Recognition of an ArsR family regulator by a nanobody

The surface covered by the nanobody was a largely nonpolar patch on an ArsR family transcriptional regulator, formed by a short strand and nearby helices and loops.

Target sequence: METFPTPTGDEVLQMLAALGNPHRMRIVAALSEGRNYVSRLAREIGMSRPLLHMHLQRLEAAGLVTGTLELSEGGKAMKYFEVTPFVLHLTPETVADAARTLTDQDESKNETASTTKGAK

Starting nanobody sequence: QVQLQESGGGLVQTGGSLRLSCKASGRTSSILLMAWSRQAPGKQREFVASIIVIDDSTYYSGSVKGRFTVSRDNAKETVYLQMNDLKPEDSAVYYCAAADRSRALIFHRNLDYWGRGTQVTVSS

This is the structural model for those sequences.
């Protein structure tokens, strides 16, 4: 049996960039305790709702969390987030394997790394 | 290459228990993680539980947390899924799956090796 899609080196890089922030690491930790809606999660973490929403968007774009819109009993729309199950297994070998599929290999691998888009 | 074979499926009444087994063979030393997924007729396959072979850390979907337990024996070739307090919505084909330790990023919906599946049916 074959599995699709296998994450590329670019997806590994995107995942690392998304997790490379203290706020986003704390958000993932909080959601690993259970799904939560934005306003409650913001209170629990001590973060403003606009800032939390921006971080959740970055996590969602990297596939780390999934958002679902639900109606409360009062008819108020609430967006719930939960962690998408994932594992990162980083060794020199797995990093080397992932690097083979980076899309900017021919142009400027070092230049792309030196621009450090993953910096906060 | 790794081969996975599930066993232990069957018919059980609501509230009952069942234990699934998954035996790995082949290059089993290359396995990083083993997992259980399930698929009911007309539904997408969903993640159930996983265990990382290095440290036996476990992860469960919300729908089974507290009722199901994944474990591994000392031989490290077999993974179990203990299913307690079974409900009709737990009826599905259950698949064993595994990820190779060469992968840097693993999503549980996209694993390297898959078994043939075993049917679990929970009657009212």
């Amino acid at each position: 049996m074959e599995t699709f899609p296998t994450p590329t080196g670019d997806e590994v890089l995107q995942m690392l960039a998304a997790l490379g922030n203290p706020h986003r690491m704390r958000i993932v930790a909080a959601l690993s305790e259970g799904r939560n809606y934005v306003s409650r999660l913001a209170r629990e973490i001590g973060m403003s709702r606009p800032l939390l929403h921006m971080h959740l968007q970055r996590l969602e774009a990297a596939g780390l969390v999934t958002g679902t819109l639900e109606l409360s009993e009062g008819g108020k729309a609430m967006k719930y987030f939960e962690v998408t199950p994932f594992v990162l297994h980083l060794t020199p070998e797995t990093v080397a394997d992932a690097a083979r599929t980076l899309t900017d290999q021919d142009e400027s691998k070092n230049e792309t790394a030196s621009t450090t888009k993953g910096a906060k | 290459q790794v081969q996975l074979q599930e066993s232990g499926g069957g018919l059980v009444q609501t509230g009952g228990s069942l234990r699934l087994s998954c035996k790995a063979s082949g290059r089993t030393s290359s396995i990083l993680l083993m997992a259980w997924s399930r698929q009911a007729p007309g539904k997408q396959r969903e993640f159930v539980a996983s265990i990382i072979v290095i440290d036996d850390s476990t992860y469960y979907s919300g729908s089974v947390k507290g009722r199901f337990t994944v474990s591994r024996d000392n031989a490290k070739e077999t993974v179990y899924l203990q299913m307690n307090d079974l409900k009709p919505e737990d009826s599905a084909v259950y698949y064993c799956a595994a990820a190779d330790r060469s992968r840097a990023l693993i999503f549980h919906r996209n694993l390297d090796y898959w078994g043939r599946g075993t049917q679990v049916t929970v009657s009212s």

Residues are numbered sequentially along each chain, not by an antibody scheme. At the outset, the binder's CDR3 loop ran along the target's F86–L88 strand, made backbone hydrogen bonds to its V87 and H89, and reached toward its V12 and M15. All structures and binding outcomes here were computed, and none was measured. Each variant was made from the working design, the best so far, and compared with it.

1. R103S and L111I changed the starting design's CDR3. R103 had only grazed the target's P7, H89 and T94, and L111 had no steady contact. Once both changes were made, the predicted interaction was undermined, and the starting design was kept. The variant could not be placed reliably on the target, and the sparse original contacts did not explain the loss.

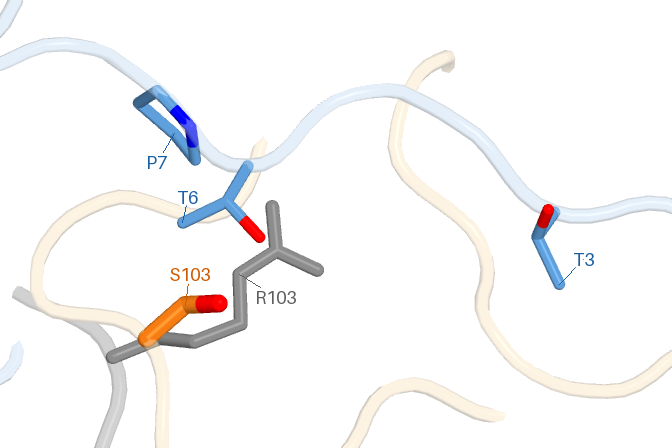
R103S beside the target's T3, T6 and P7, with the old side chain gray, the new one orange and target residues blue. These views use one predicted model apiece and draw its polar contacts as dashes; the text goes by what most predictions agree on, which may be fewer bonds.

2. L32R replaced a CDR1 leucine that had rested against the target's H89. Carrying it, the binder was predicted to attach far less firmly, and the change was dropped. No dependable binding geometry emerged. A long, charged side chain probably fitted poorly where a compact hydrocarbon had met the histidine ring.

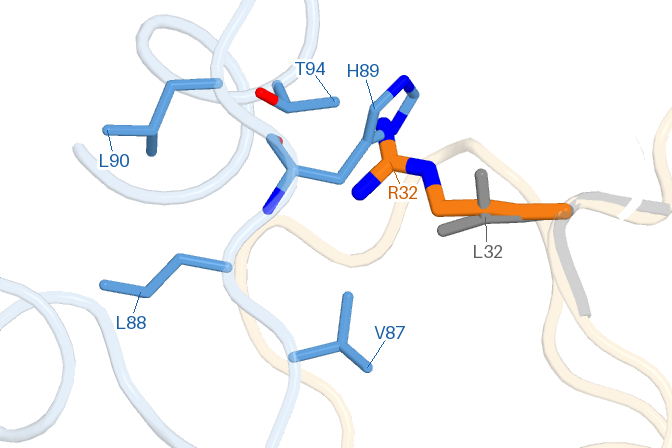
L32R, laid onto the earlier design's pose, with the target's V87, L88, H89, L90 and T94.

3. Y59L in CDR2 accompanied H108Y in CDR3. Y59 had touched the target's P85, and H108 its P85 and F86. When the pair was introduced, the modelled complex was tighter, and it became the working design. L59 still met P85, while Y108 kept the histidine's contacts and added the target's V87, although the binder's F107 lost touch with the target's P7. Broader coverage of the nonpolar strand may have helped, but neither change was tested alone.

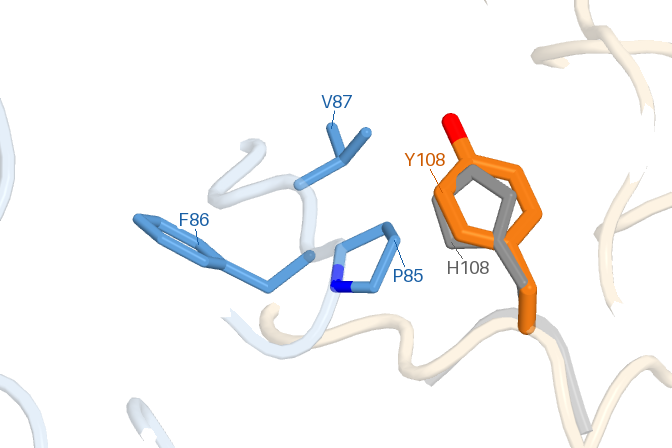
H108Y with the target's P85, F86 and V87.

4. L105A and D112N both fell in CDR3. L105 had nestled among the target's P7, V12, M15 and L88, whereas D112 had no lasting contact. The changes left the predicted hold on the target looser and were discarded. The variant's position was uncertain. Trimming leucine to a methyl group plausibly left a hydrophobic hollow underfilled, though removing the aspartate's charge could also have mattered.

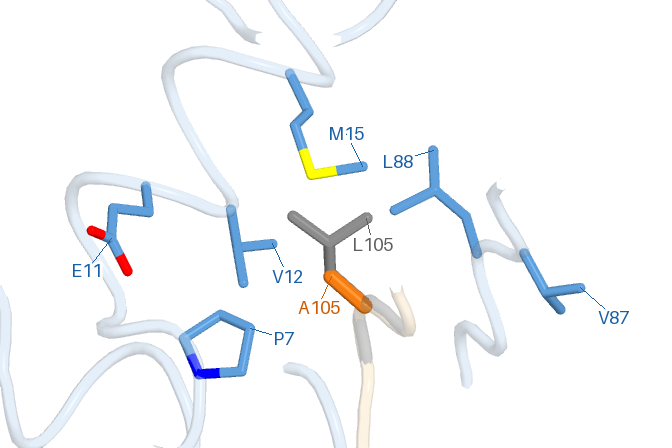
L105A among the target's P7, E11, V12, M15, V87 and L88.

5. R103N was paired with Y108R. R103 had by then settled against the target's T6, and Y108 lay across its P85, F86 and V87. What the pair did was reduce predicted binding, so neither change was kept. No reliable arrangement was found. Charge on the nonpolar strand was a plausible liability, but its effect could not be separated from that of shortening residue 103.

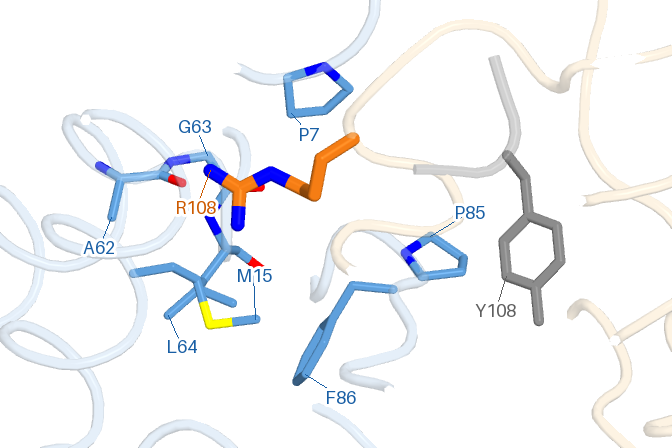
Y108R, laid onto the earlier design's pose, with target residues including M15, L64, P85 and F86.

6. R101L and L105F altered CDR3. R101 had made a backbone hydrogen bond to the target's H89, and L105 had occupied the hollow beside its V12 and M15. Applied together, they yielded a far looser binder in the prediction and were set aside. The new contacts could not be established. Phenylalanine preserved hydrophobicity, but its rigid ring may have been a poor match for the hollow, and R101L may have added to the cost.

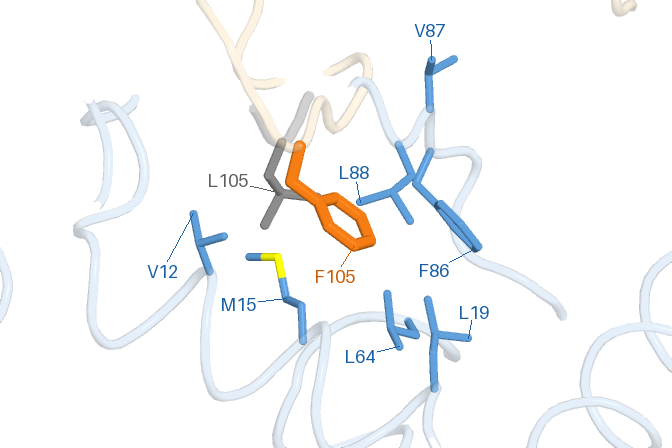
L105F with target residues including V12, M15, F86 and L88.

7. Y108W and N110F enlarged CDR3 side chains. Y108 had covered the target's P85 to V87, and N110 had leaned on its F4. Once these changes were made, the computed interaction was severely undermined, and the working design stood. The model gave no trustworthy placement. Either ring might have crowded the interface despite having nonpolar neighbours.

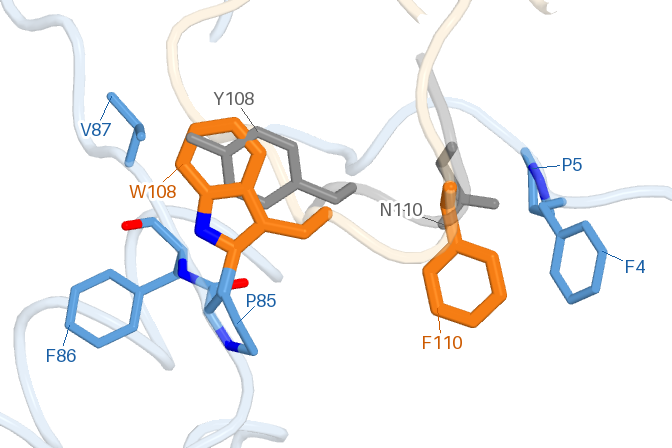
Y108W and N110F with the target's F4, P5, P85, F86 and V87.

8. I106W and Y108I changed residues facing the target's strand. I106 had met its V87 through both packing and a hydrogen bond between backbones, and Y108 had spanned its P85 to V87. Carrying both, the binder was expected to attach less firmly, and they were not retained. Its placement was unresolved. A bulky indole at 106, or isoleucine's branch close to the backbone at 108, might have disturbed the pairing of the chains.

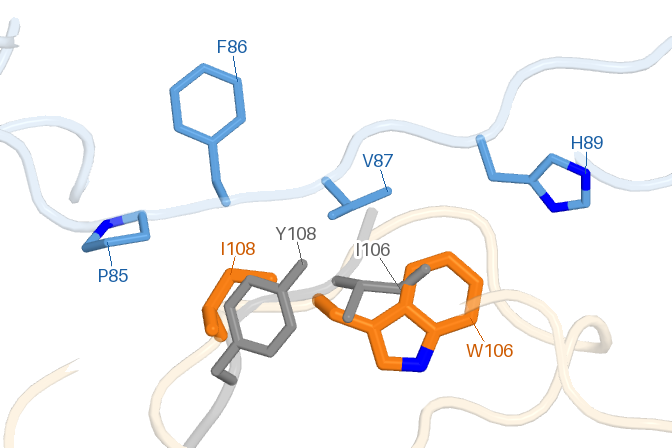
I106W and Y108I with the target's P85, F86, V87 and H89.

9. R103G removed the side chain that had touched the target's T6, and L105V shortened the one lodged among its P7, V12, M15 and L88. When they were introduced, the predicted complex was much weaker, and both were dropped. No clear binding mode remained. Glycine could have made the loop too flexible, while valine offered less reach and a different shape from leucine.

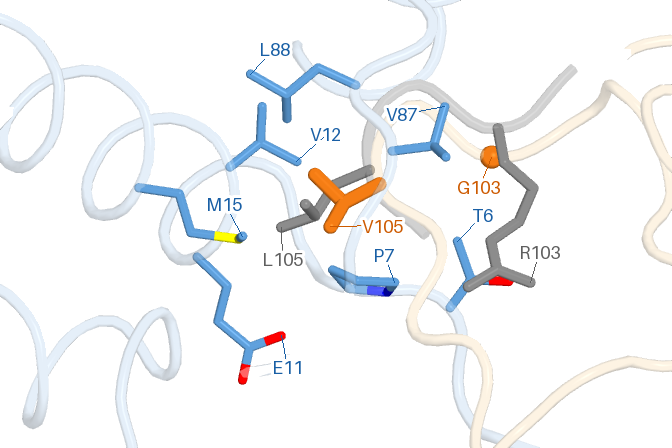
L105V and R103G with target residues including T6, P7, V12, M15 and L88.

10. S102F was combined with L105V. S102 had only brushed the target's T94 and D97, while L105 had filled the hydrophobic hollow. The pair left the modelled hold far looser and was discarded. The binder again lacked a dependable position. A second large loss with a different companion change cast suspicion on valine, without isolating it.

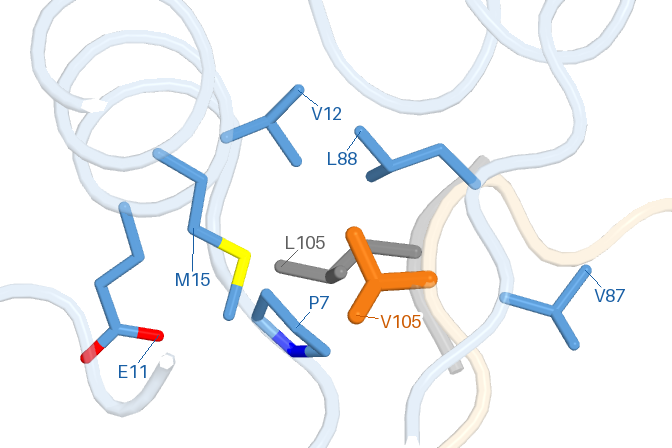
L105V among the target's P7, E11, V12, M15, V87 and L88.

11. R101W and S102D changed neighbours in CDR3. R101 had formed a backbone hydrogen bond to the target's H89, and S102 had skimmed its T94 and D97. What they did was reduce computed binding, leaving the working design in place. W101 kept the bond and also lay against H89, and the binder's R103 gained a backbone hydrogen bond to that histidine. However, D102 sat close to the target's D97, and repulsion between the carboxylates may have outweighed those additions.

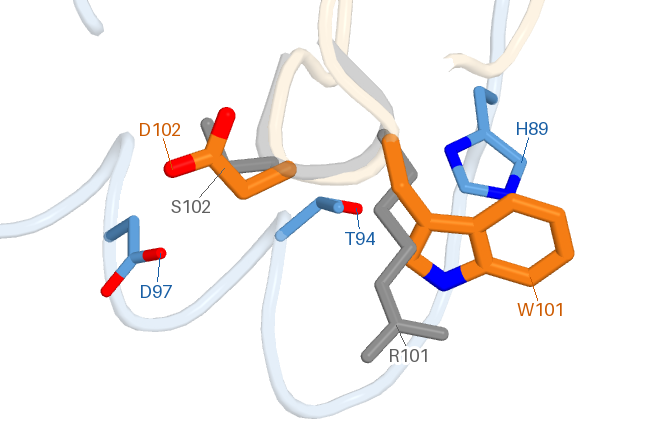
R101W and S102D with the target's H89, T94 and D97.

12. L32V and L105E replaced the leucines that had met the target's H89 and its hydrophobic hollow, respectively. Applied to the working design, they yielded a looser predicted binder and were not carried forward. The geometry was uncertain. Burying glutamate among nonpolar residues, near the target's E11, would probably have been costly, and valine may have reached H89 less well.

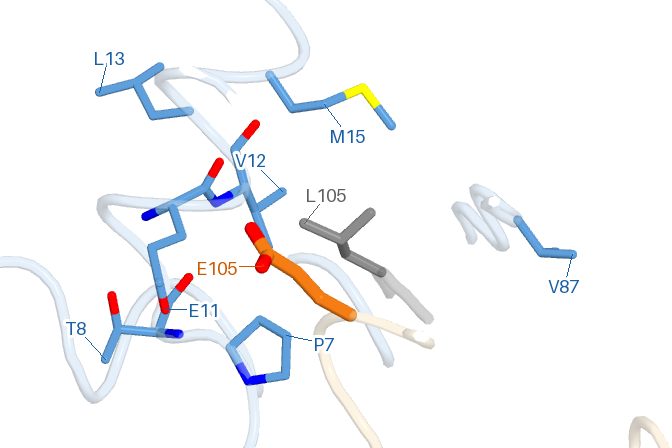
L105E, laid onto the earlier design's pose, with target residues including P7, E11, V12 and M15.

13. L32F and L105A revisited the same leucines, one against the target's H89 and the other among its P7, V12, M15 and L88. Once they were made, the modelled interaction was undermined, and both were dropped. F32 touched the target's V87 as well as H89, and the binder's R103 gained a backbone hydrogen bond to H89. A105 kept P7 and M15 but lost V12 and L88, while the binder's F107 lost the target's T84. The gains around H89 apparently did not make up for the emptier hollow.

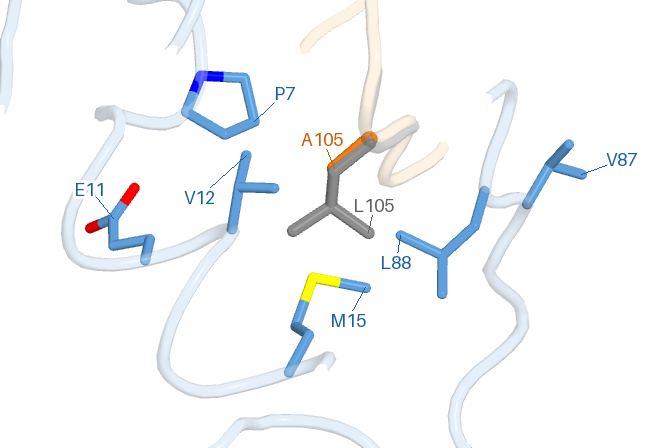
L105A with the target's P7, E11, V12, M15, V87 and L88.

14. L32R was paired with Y108S, replacing side chains that had rested on the target's H89 and on its P85 to V87. Carrying them, the binder was predicted to attach much less firmly, and the working design remained. No reliable complex emerged. L32R had already caused a large predicted loss alone, so little could be learned about serine, although it offered less surface to cover the strand.

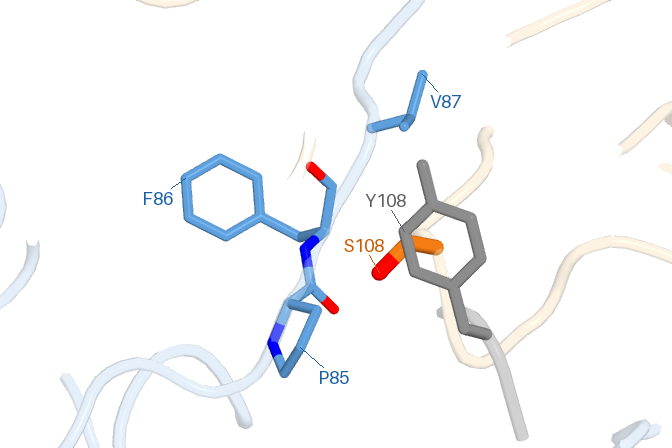
Y108S with the target's P85, F86 and V87.

15. L59V and L105V shortened the CDR2 leucine touching the target's P85 and the CDR3 leucine in its hollow. When both were introduced, the computed complex was far weaker, and they were discarded. The contacts were unresolved. Every variant with V105 had now fared worse in size of loss than those with the smaller A105, suggesting that valine's shape, and not just lost volume, was at fault. The companion changes left this uncertain.

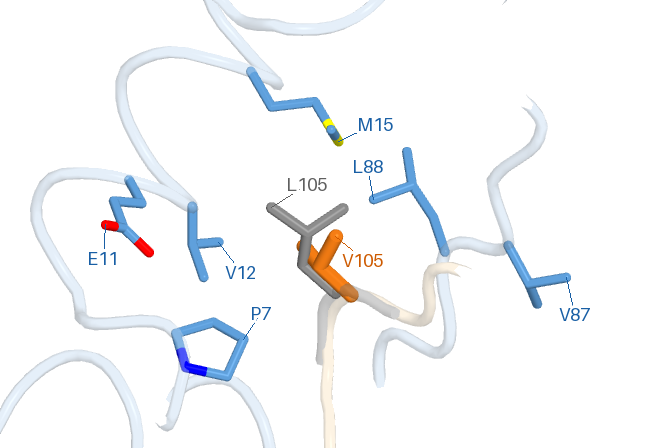
L105V with the target's P7, E11, V12, M15, V87 and L88.

16. S102R accompanied Y108L. S102 had made glancing contact with the target's T94 and D97, and Y108 had covered its P85, F86 and V87. The changes left the predicted hold tighter, and the variant became the working design. R102 still only grazed T94 and D97, with no salt bridge evident. L108 kept the tyrosine's contacts and added a backbone hydrogen bond to the backbone of P85. Leucine may have let the chains pair more closely, and positive charge near D97 may have helped, but their contributions were not separated.

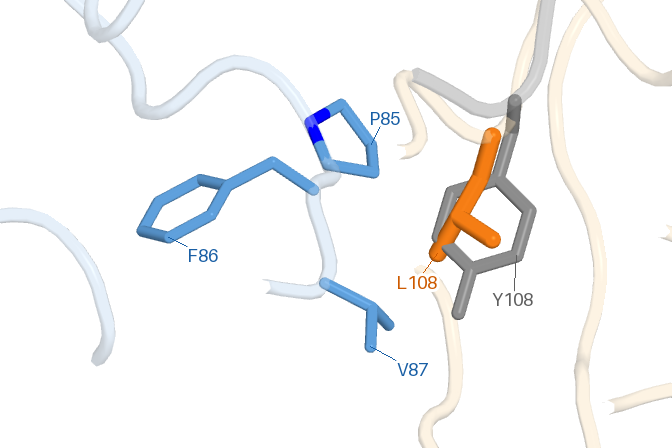
Y108L with the target's P85, F86 and V87.

17. R103S was made alone, at a residue that now lightly touched the target's P5, T6, P7, H89 and T94. What it did was leave predicted binding about as it was, and the working design kept its arginine. S103 still brushed T6, H89 and T94, so the long side chain seemed dispensable. This hinted that L111I, or the combination, had caused the loss in variant 1, although the background differed.

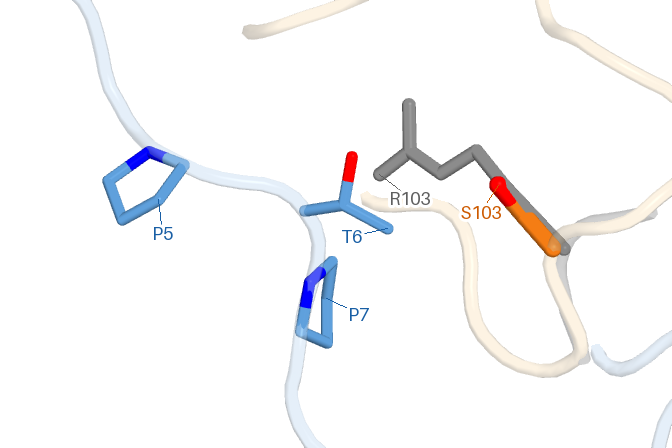
R103S with the target's P5, T6 and P7.

18. F107W enlarged a CDR3 ring that had lain against the target's P7, M15, T84 and F86. Applied to the working design, it yielded a tighter predicted binder and was kept. W107 gave up P7, retained the other contacts and reached the target's G63 and L64, while the binder's R109 came to rest on the target's P85. The broader indole probably filled space that phenylalanine had left open.

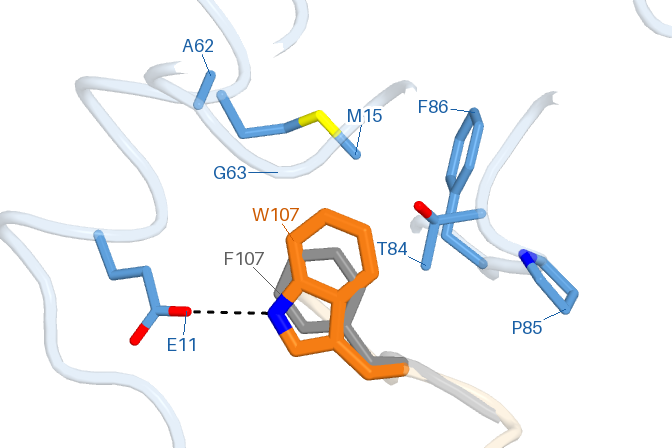
F107W with target residues including M15, A62, G63, T84 and F86.

The best design was variant 18, which differed from the start by Y59L, S102R, F107W and H108L. It was predicted to bind far better than the starting nanobody, with a confidently modelled interface.

Final nanobody sequence: QVQLQESGGGLVQTGGSLRLSCKASGRTSSILLMAWSRQAPGKQREFVASIIVIDDSTLYSGSVKGRFTVSRDNAKETVYLQMNDLKPEDSAVYYCAAADRRRALIWLRNLDYWGRGTQVTVSS

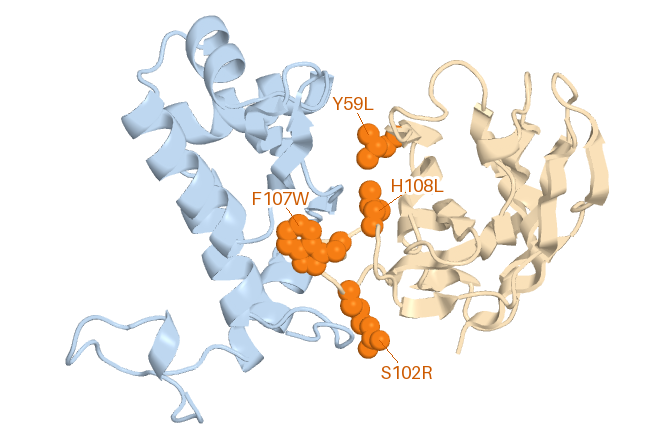
The whole final complex, with the target pale blue, the binder pale orange and side chains that differ from the start as orange spheres.

The predictions favored a CDR3 that paired with the target's backbone while fitting nonpolar side chains into the surface alongside. The binder's A104, I106 and L108 made backbone hydrogen bonds to the target's H89, V87 and P85, respectively. Leucine was preferred at 105, in the hollow lined by the target's P7, V12, M15 and L88, where all replacements fared worse, though always alongside another change. Position 107 favored tryptophan, reaching from the target's M15 and F86 to its G63 and L64. Position 108 accommodated tyrosine or leucine over the strand, with leucine in the better design. Outside CDR3, the binder's L32, L33 and F47 supplied nonpolar contacts to the target's H89, V87 and P85, while position 103 tolerated serine in place of arginine.

The clearest thing to avoid was arginine at 32. Paired changes also argued, less directly, against an acid at 102 beside the target's D97, against smaller, aromatic or charged residues at 105, and against arginine at 108 or added bulk at 106, 108 and 110. In these predictions, a larger hydrophobic side chain appeared to help only where the target had room for it.